User: The target is a ribonuclease from Actinomycetes: MPTTKSKSGLAVCQLSSLPPETTTTVDLIHRGGPFPYSRDGIVFGNFERRLPNQQRGYYHEYTVPTPGAKTRGTRRVITGGEPPTNPPEFYYTGDHYETFCQIGGA

The starting design is a nanobody: ELQLVESGGGLVQAGGSLTVSCAASGFTSSNYYMHWSRQAPGKERELVATITDDGGTYYADTVKGRFTISRDNAKNTLYLQMNSLKPEDTAMYYCARREDGYDNRGYWGQGTQVTVSG

Co-folded model of the target and the binder:
């Protein structure tokens, strides 16, 4: 199968192929919350430059719940750009920021 | 202060097994997400495995079923058991700590070399 890449240079992952909790998180982002985790919506620093370089405050992170986990787990949605409820970019990581894909269909 | 020291690398035949270790000091590693990543010469760094603070484990597809991450909290030490090794597994193996949020920089060890011949 051909590898699909986004404008960011990252692989594209369709929202429908991700854990179903991802859709719930994306929906909460579009609604502006309320979010279930206290750290949802904080600035993501991108210090390891896994995403395209952008100014501070461009990226925000949100938990994708992992059933059964006592903590936030390793799954996140990262938004990029404005406005916060309809950002132009959504990214997914399932491995605690080591790799990302850009979400299609968000 | 904060230090991660990998050891146990070496030369191993294809199909063989090897365990690498990462001794942590300056923090209690069981309170953090800990990772193994690897980098072969001329290639990008690749996540191999993650163990979460609640004990969940996650693996790259390229190693799933062959590698096992674990830790010994009493020794503050992280392990990677590597089985059914292939020449493609040849790389410098690093352990790392990574955090959420604004200051999400990783803390990395110096690495231990694993070379798979055959």
């Amino acid at each position: 199968m051909p590898t699909t890449k986004s404008k960011s240079g990252l692989a594209v992952c369709q929202l429908s192929s991700l854990p179903p909790e991802t859709t719930t998180t994306v929906d909460l982002i579009h609604r502006g919350g309320p979010f279930p985790y206290s750290r949802d919506g904080i600035v993501f620093g991108n210090f390891e430059r896994r995403l395209p370089n952008q100014q501070r405050g461009y990226y925000h992170e949100y938990t994708v719940p992992t059933p059964g986990a006592k903590t936030r787990g390793t799954r996140r949605v990262i938004t990029g750009g404005e406005p916060p409820t309809n950002p132009p970019e959504f990214y997914y990581t399932g491995d605690h920021y080591e790799t990302f894909c850009q979400i299609g269909g968000a | 202060e904060l230090q991660l020291v990998e050891s146990g690398g070496g030369l191993v035949q294809a199909g063989g097994s090897l365990t690498v270790s990462c001794a942590a000091s300056g923090f209690t590693s069981s309170n953090y997400y800990m990772h193994w990543s690897r980098q072969a010469p001329g290639k990008e760094r690749e996540l191999v495995a993650t163990i979460t603070d609640d004990g969940g484990t996650y693996y790259a597809d390229t190693v799933k079923g062959r590698f096992t991450i674990s830790r010994d909290n009493a020794k503050n030490t992280l392990y990677l058991q590597m089985n059914s090794l292939k020449p493609e597994d040849t790389a410098m193996y690093y352990c790392a700590r990574r955090e959420d949020g604004y200051d999400n920089r990783g803390y990395w060890g110096q690495g231990t070399q694993v070379t798979v011949s055959g």

How does it sit?

Expert: The structures here, and every verdict on binding, are computed rather than measured. Numbering runs sequentially along each chain, without an antibody scheme.

CDR3 supplies most contacts: D100 pairs with target R72 and R76, R98 with target E48 and E98, and residues 101 to 106 follow the target's V43 to E48 loop. In CDR1, Y33 and H35 lean on target H96, while CDR2 meets target T74.

User: How would you describe the impact of Y58L, Y102D and N104S on binding?

Expert: Negligible, by prediction, so the baseline stays. Position 58 shifts from target T74 to G73. D102 trades packing on target F47 for a salt bridge to R56, and the shorter S104 loses hydrogen bonds to the target backbone. Gains and losses may cancel.

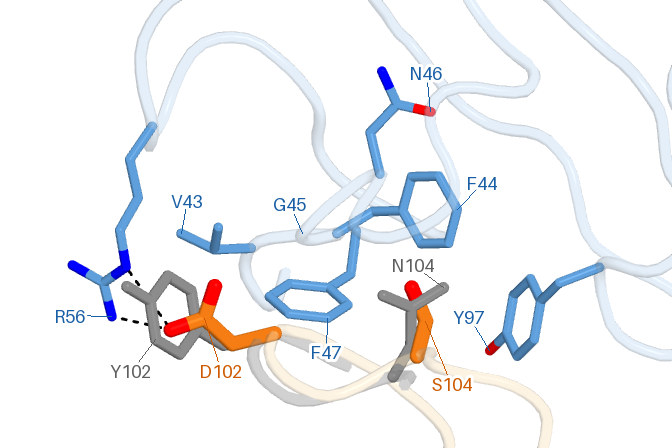
Y102D and N104S, with old side chains gray, new ones orange, and target residues including F44, F47 and R56 blue. In every panel, a dashed line is a polar contact in that particular model; the text counts only contacts that most of the models share.

User: If the baseline acquires H35Q, D100Q and D103V, which way does binding move?

Expert: Sharply downward in the prediction, with no reliable placement. Q100 lacks the charge that pairs with target R72 and R76, a plausible cause, though the H35 ring against target H96 goes too.

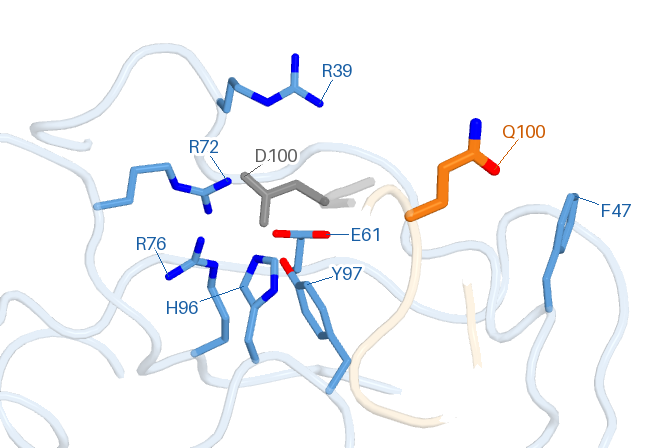
D100Q, laid onto the earlier pose, near target R72, R76 and H96.

User: Is binding preserved with H35Q, D54Y and D103V?

Expert: No, predicted binding is reduced, and the pose is uncertain. Binder D54 and D103 only graze the target, while H35 rests on its H96. Losing that ring or adding bulk at 54 could hurt, but the trial isolates neither.

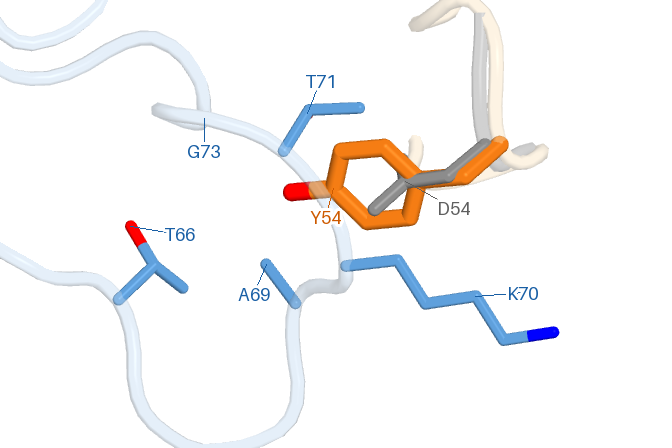
D54Y, laid onto the earlier pose, near target A69, K70 and T71.

User: Label Y102D alone as gain, loss or neutral.

Expert: Neutral, as modelled. The backbone hydrogen bond to target V43 survives, and a salt bridge to target R56 apparently makes up for the lost aromatic packing.

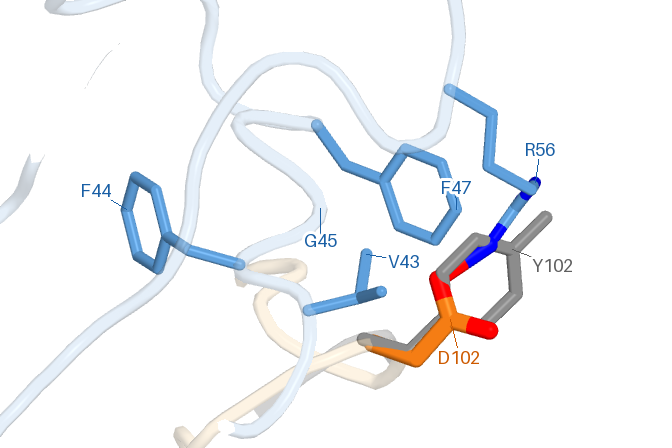
Y102D beside target V43, F47 and R56.

User: True or false: Y102W changes binding very little.

Expert: True, in the prediction. Tryptophan keeps the contacts with target F47 and R56 and spreads over V43 and G45, but the extra surface brings no evident benefit.

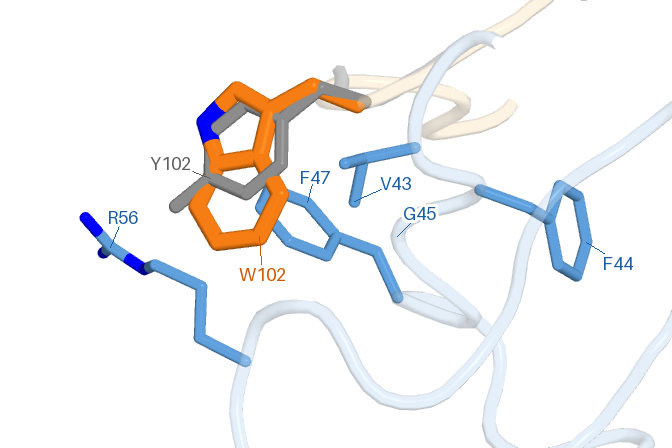
Y102W beside target V43, G45, F47 and R56.

User: Does D100L make the binder stickier?

Expert: No, it is predicted to be less sticky, and no dependable pose emerges. Leucine can neither pair with target R72 and R76 nor replace the hydrogen bonds to H96 and Y97. This single mutation suggests the site wants a carboxylate, despite target E61 nearby.

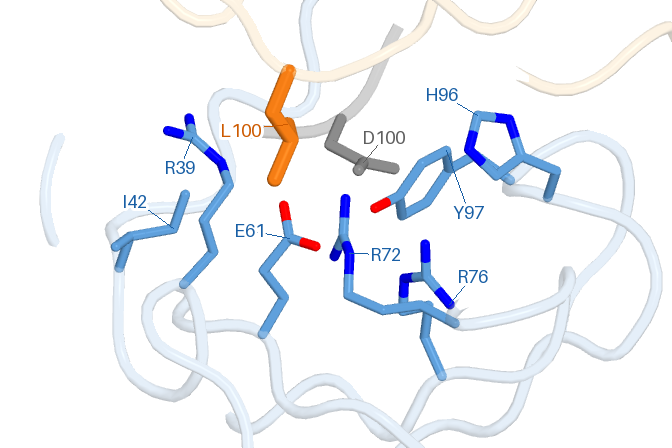
D100L among target E61, R72, R76, H96 and Y97.

User: What impact do Y33I, Y58L and N104S have?

Expert: Positive, by prediction, and this becomes the baseline. I33 gives up the hydrogen bond to target G73 but still packs against T74 and H96. L58 touches target T74 and D95, S104 largely withdraws, and binder D53 and D54 settle against target T71 and A69. Y33I is the likeliest contributor, since the other mutations appear in a neutral trial, but it is not tested alone.

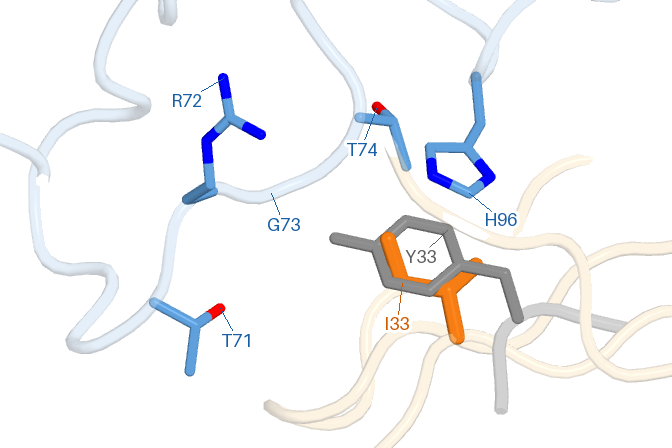
Y33I beside target G73, T74 and H96.

User: Suppose the baseline acquires D54L. Where does binding go?

Expert: Far downward, as computed, with no trustworthy pose. D54 lies against target A69, next to K70 and T71. That polar loop may prefer an acid to a hydrocarbon, although the modest contact hardly explains so large a drop.

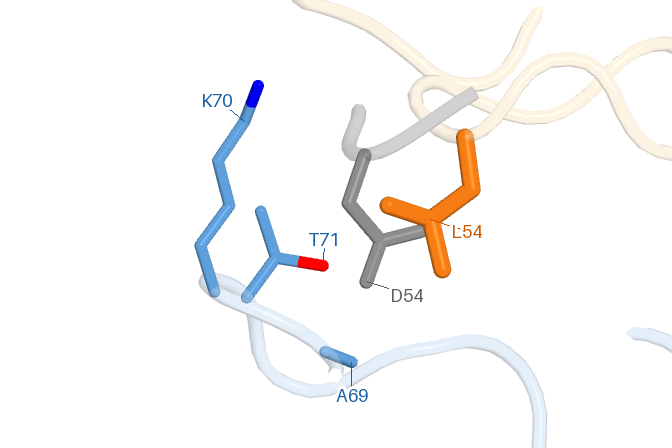
D54L beside target A69, K70 and T71.

User: Is binding preserved with D53S, R98L and R105E?

Expert: No, predicted binding is greatly reduced and the placement is unresolved. In the baseline, D53 hydrogen-bonds to target T71, R98 pairs with target E98, and R105 lies on target F47. Removing both arginines and adding an acid may suit the target's E48 and E98 region poorly.

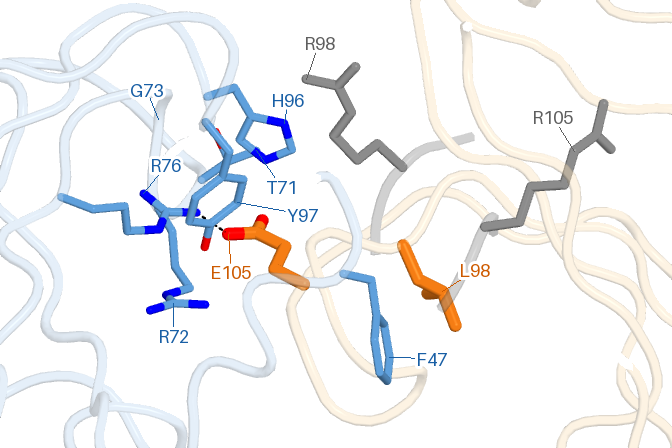
R98L and R105E with target F47, H96 and Y97.

User: Gain, loss or neutral: D53N, Y102T and S104I?

Expert: A predicted loss. N53 drops the hydrogen bond to target T71. Y102, which in this baseline nestles among target F44, F47, E48 and Y97, becomes a threonine touching only F47. I104 adds packing on that same ring, seemingly too little to compensate.

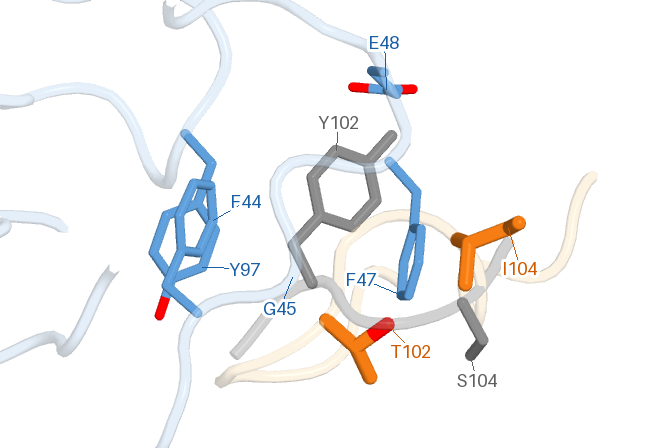
Y102T and S104I near target F44, F47, E48 and Y97.

User: True or false: G101L makes little difference to binding.

Expert: False; modelled binding deteriorates severely, and no convincing pose remains. The G101 backbone hydrogen-bonds to target G45, E61 and Y97. Such a close approach probably leaves no room for leucine, or needs glycine's flexibility.

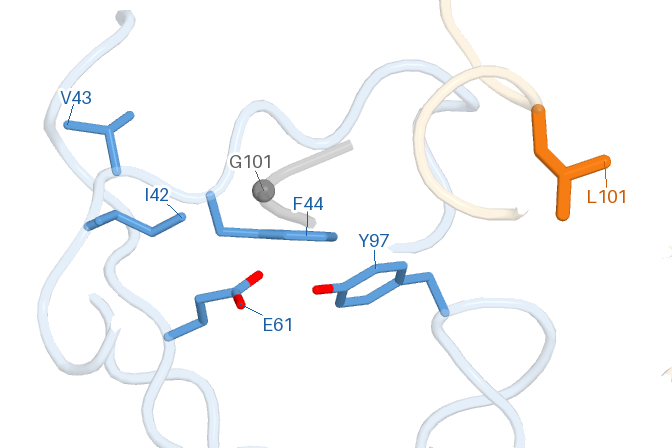
G101L, laid onto the earlier pose, near target F44, E61 and Y97.

User: Do I33G, D53E and D100S make it stickier?

Expert: No, much less sticky by prediction, with the pose in doubt. Glycine removes the packing on target T74 and H96, glutamate lengthens the side chain at target T71, and serine cannot form salt bridges with target R39, R72 and R76. The last echoes D100L, though all may contribute.

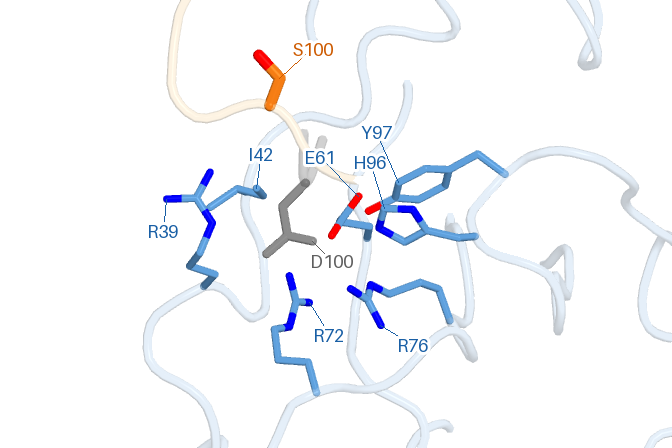
D100S, laid onto the earlier pose, near target R39, R72 and R76.

User: How would you describe the impact of I33N?

Expert: Negative, as computed. Asparagine gains a hydrogen bond to the target's G73 backbone and keeps touching H96, but loses T74. Isoleucine's nonpolar packing appears to be worth more than that polar bond.

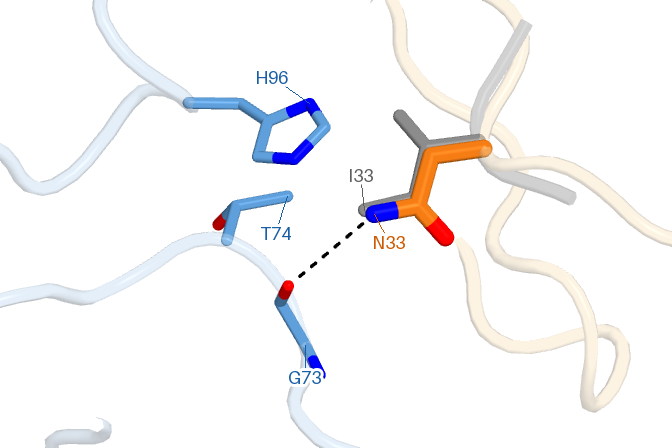
I33N beside target G73, T74 and H96.

User: With I33L, R98K and Y102W, which direction would binding move?

Expert: Downward, the prediction says. L33 loses target T74, hinting that side-chain shape matters. K98 pairs with target E48 and E98 but lacks arginine's packing on H96 and Y97, and W102 shifts toward target V43 and R56. Their separate effects are unknown.

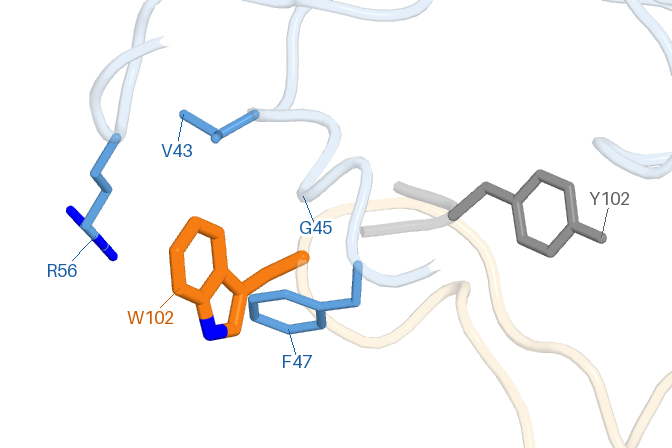
Y102W, with the old binder laid onto the new pose, near target V43, F47 and R56.

User: Is binding preserved in the E99D variant?

Expert: Preserved and improved, by prediction, so D99 joins the baseline. Either acid only skims the target near Y97, so the effect is probably indirect, through CDR3's shape. R98 regains a salt bridge to target E48 and D100 a hydrogen bond to target Y97, while Y102 moves off target F44.

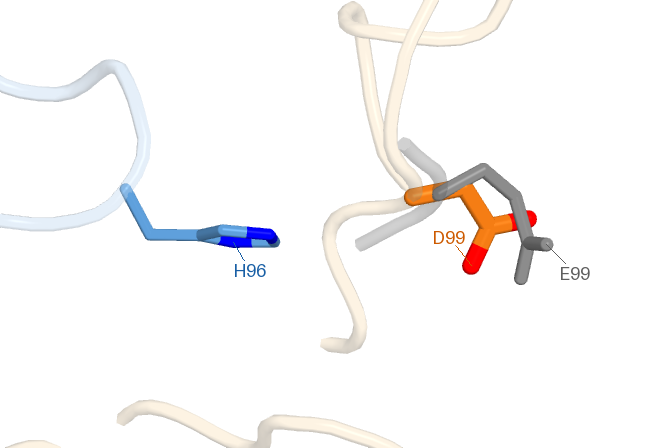
E99D near target H96.

User: Label H35S, D53L and Y102L as gain, loss or neutral.

Expert: A large predicted loss, without a credible pose. The mutations remove a ring against target H96, a hydrogen-bonding group at target T71, and a ring against target F47 and R56. Weakening all the CDRs together may be too much.

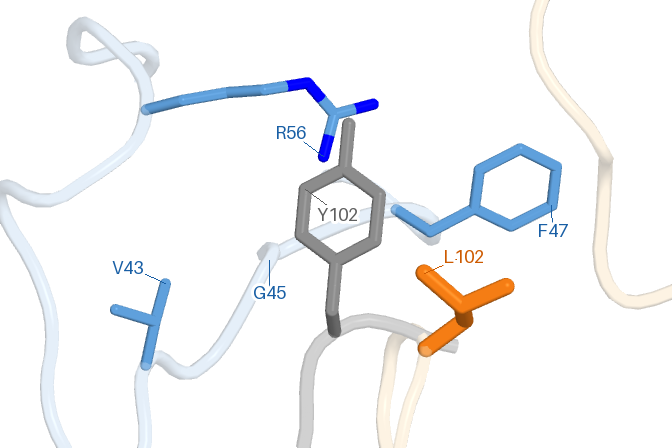
Y102L beside target V43, F47 and R56.

User: True or false: I33Y, G56T and D103Y change binding very little.

Expert: False; computed binding deteriorates. Y33 hydrogen-bonds to target T71 but leaves T74, and binder D53 loses its hold on target T71, perhaps displaced by the ring. T56 makes no lasting contact, and Y103's new packing on target F47 does not rescue the combination.

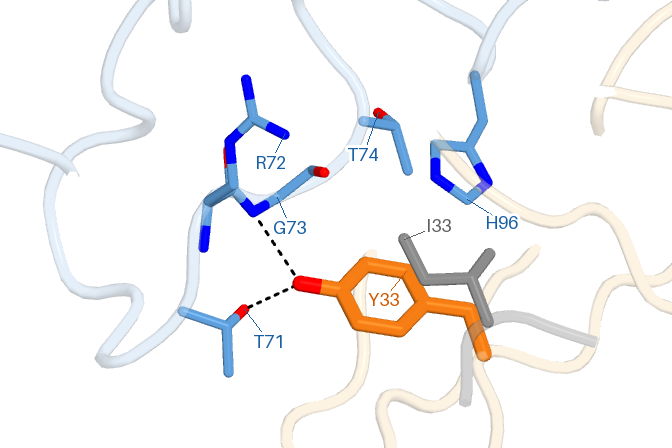
I33Y beside target T71, G73, T74 and H96.

User: Do I33Q, L58Y and D99E make the binder stickier?

Expert: No, it is expected to be far less sticky, and its position is unclear. I33 and L58 both rest on target T74, and they give way to more polar side chains. D99E also undoes a favorable mutation, so the costs may add up.

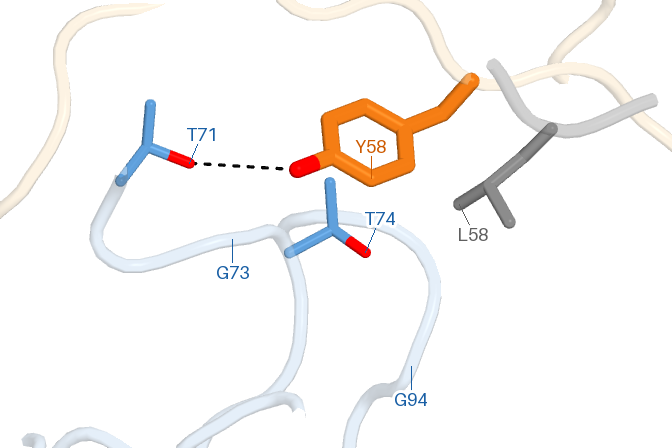
L58Y near target T71, G73, T74 and G94.

User: What is the impact of D53S, Y102D and D103N?

Expert: Positive, as modelled, and all are carried forward. D102 leaves target V43 and R56 to tuck among F44, N46, F47, E48 and Y97, hydrogen-bonding to the loop's backbone despite E48's like charge. Position 103, previously unengaged, now hydrogen-bonds to target G45 and R56, while S53 merely brushes target T71. Y102D alone is neutral in the starting design, so any benefit from it probably depends on its neighbors.

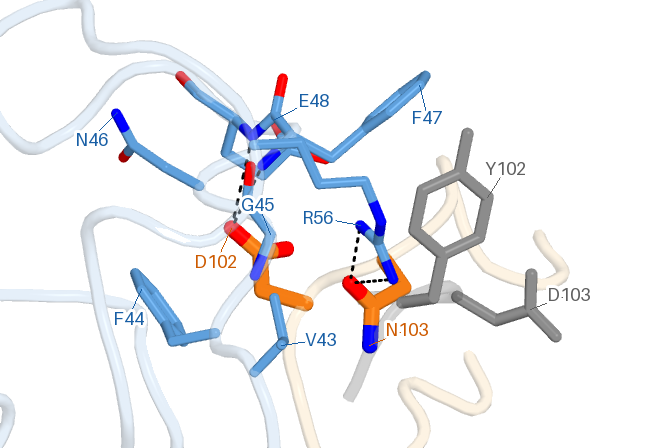
Y102D and D103N, with the old binder laid onto the new pose, near target G45, F47, E48 and R56.

User: Which design is best overall?

Expert: The one carrying Y33I, D53S, Y58L, E99D, Y102D, D103N and N104S: ELQLVESGGGLVQAGGSLTVSCAASGFTSSNYIMHWSRQAPGKERELVATITSDGGTLYADTVKGRFTISRDNAKNTLYLQMNSLKPEDTAMYYCARRDDGDNSRGYWGQGTQVTVSG

It is predicted to bind far better than the start, with moderate confidence in its interface.

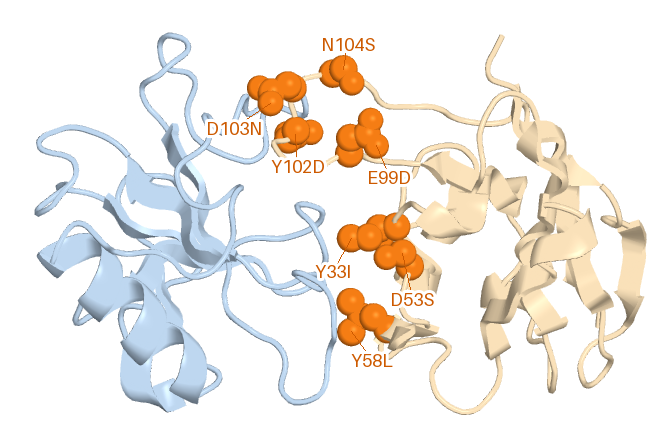
The final complex, with the target pale blue, the binder pale orange, and side chains that differ from the start as orange spheres.

User: What does this target want from a binder?

Expert: The predictions favor a CDR3 with aspartate at 100, facing target R39, R72 and R76, glycine at 101 for a close backbone fit, and the shorter acid at 99. They also favor isoleucine at 33, against target H96, and aspartate at 54, beside the target's A69 to T71 loop. Single mutations support each of these choices.

With evidence only from combinations, they favor small polar D102 and N103 along the target's F44 to E48 loop, R98 paired with target E98, H35 on target H96, and L58 near target D95.

They argue against neutralizing position 100, enlarging 101, making 33 polar, or putting hydrophobic bulk at 54. Extra aromatic surface at 102 brings no predicted gain.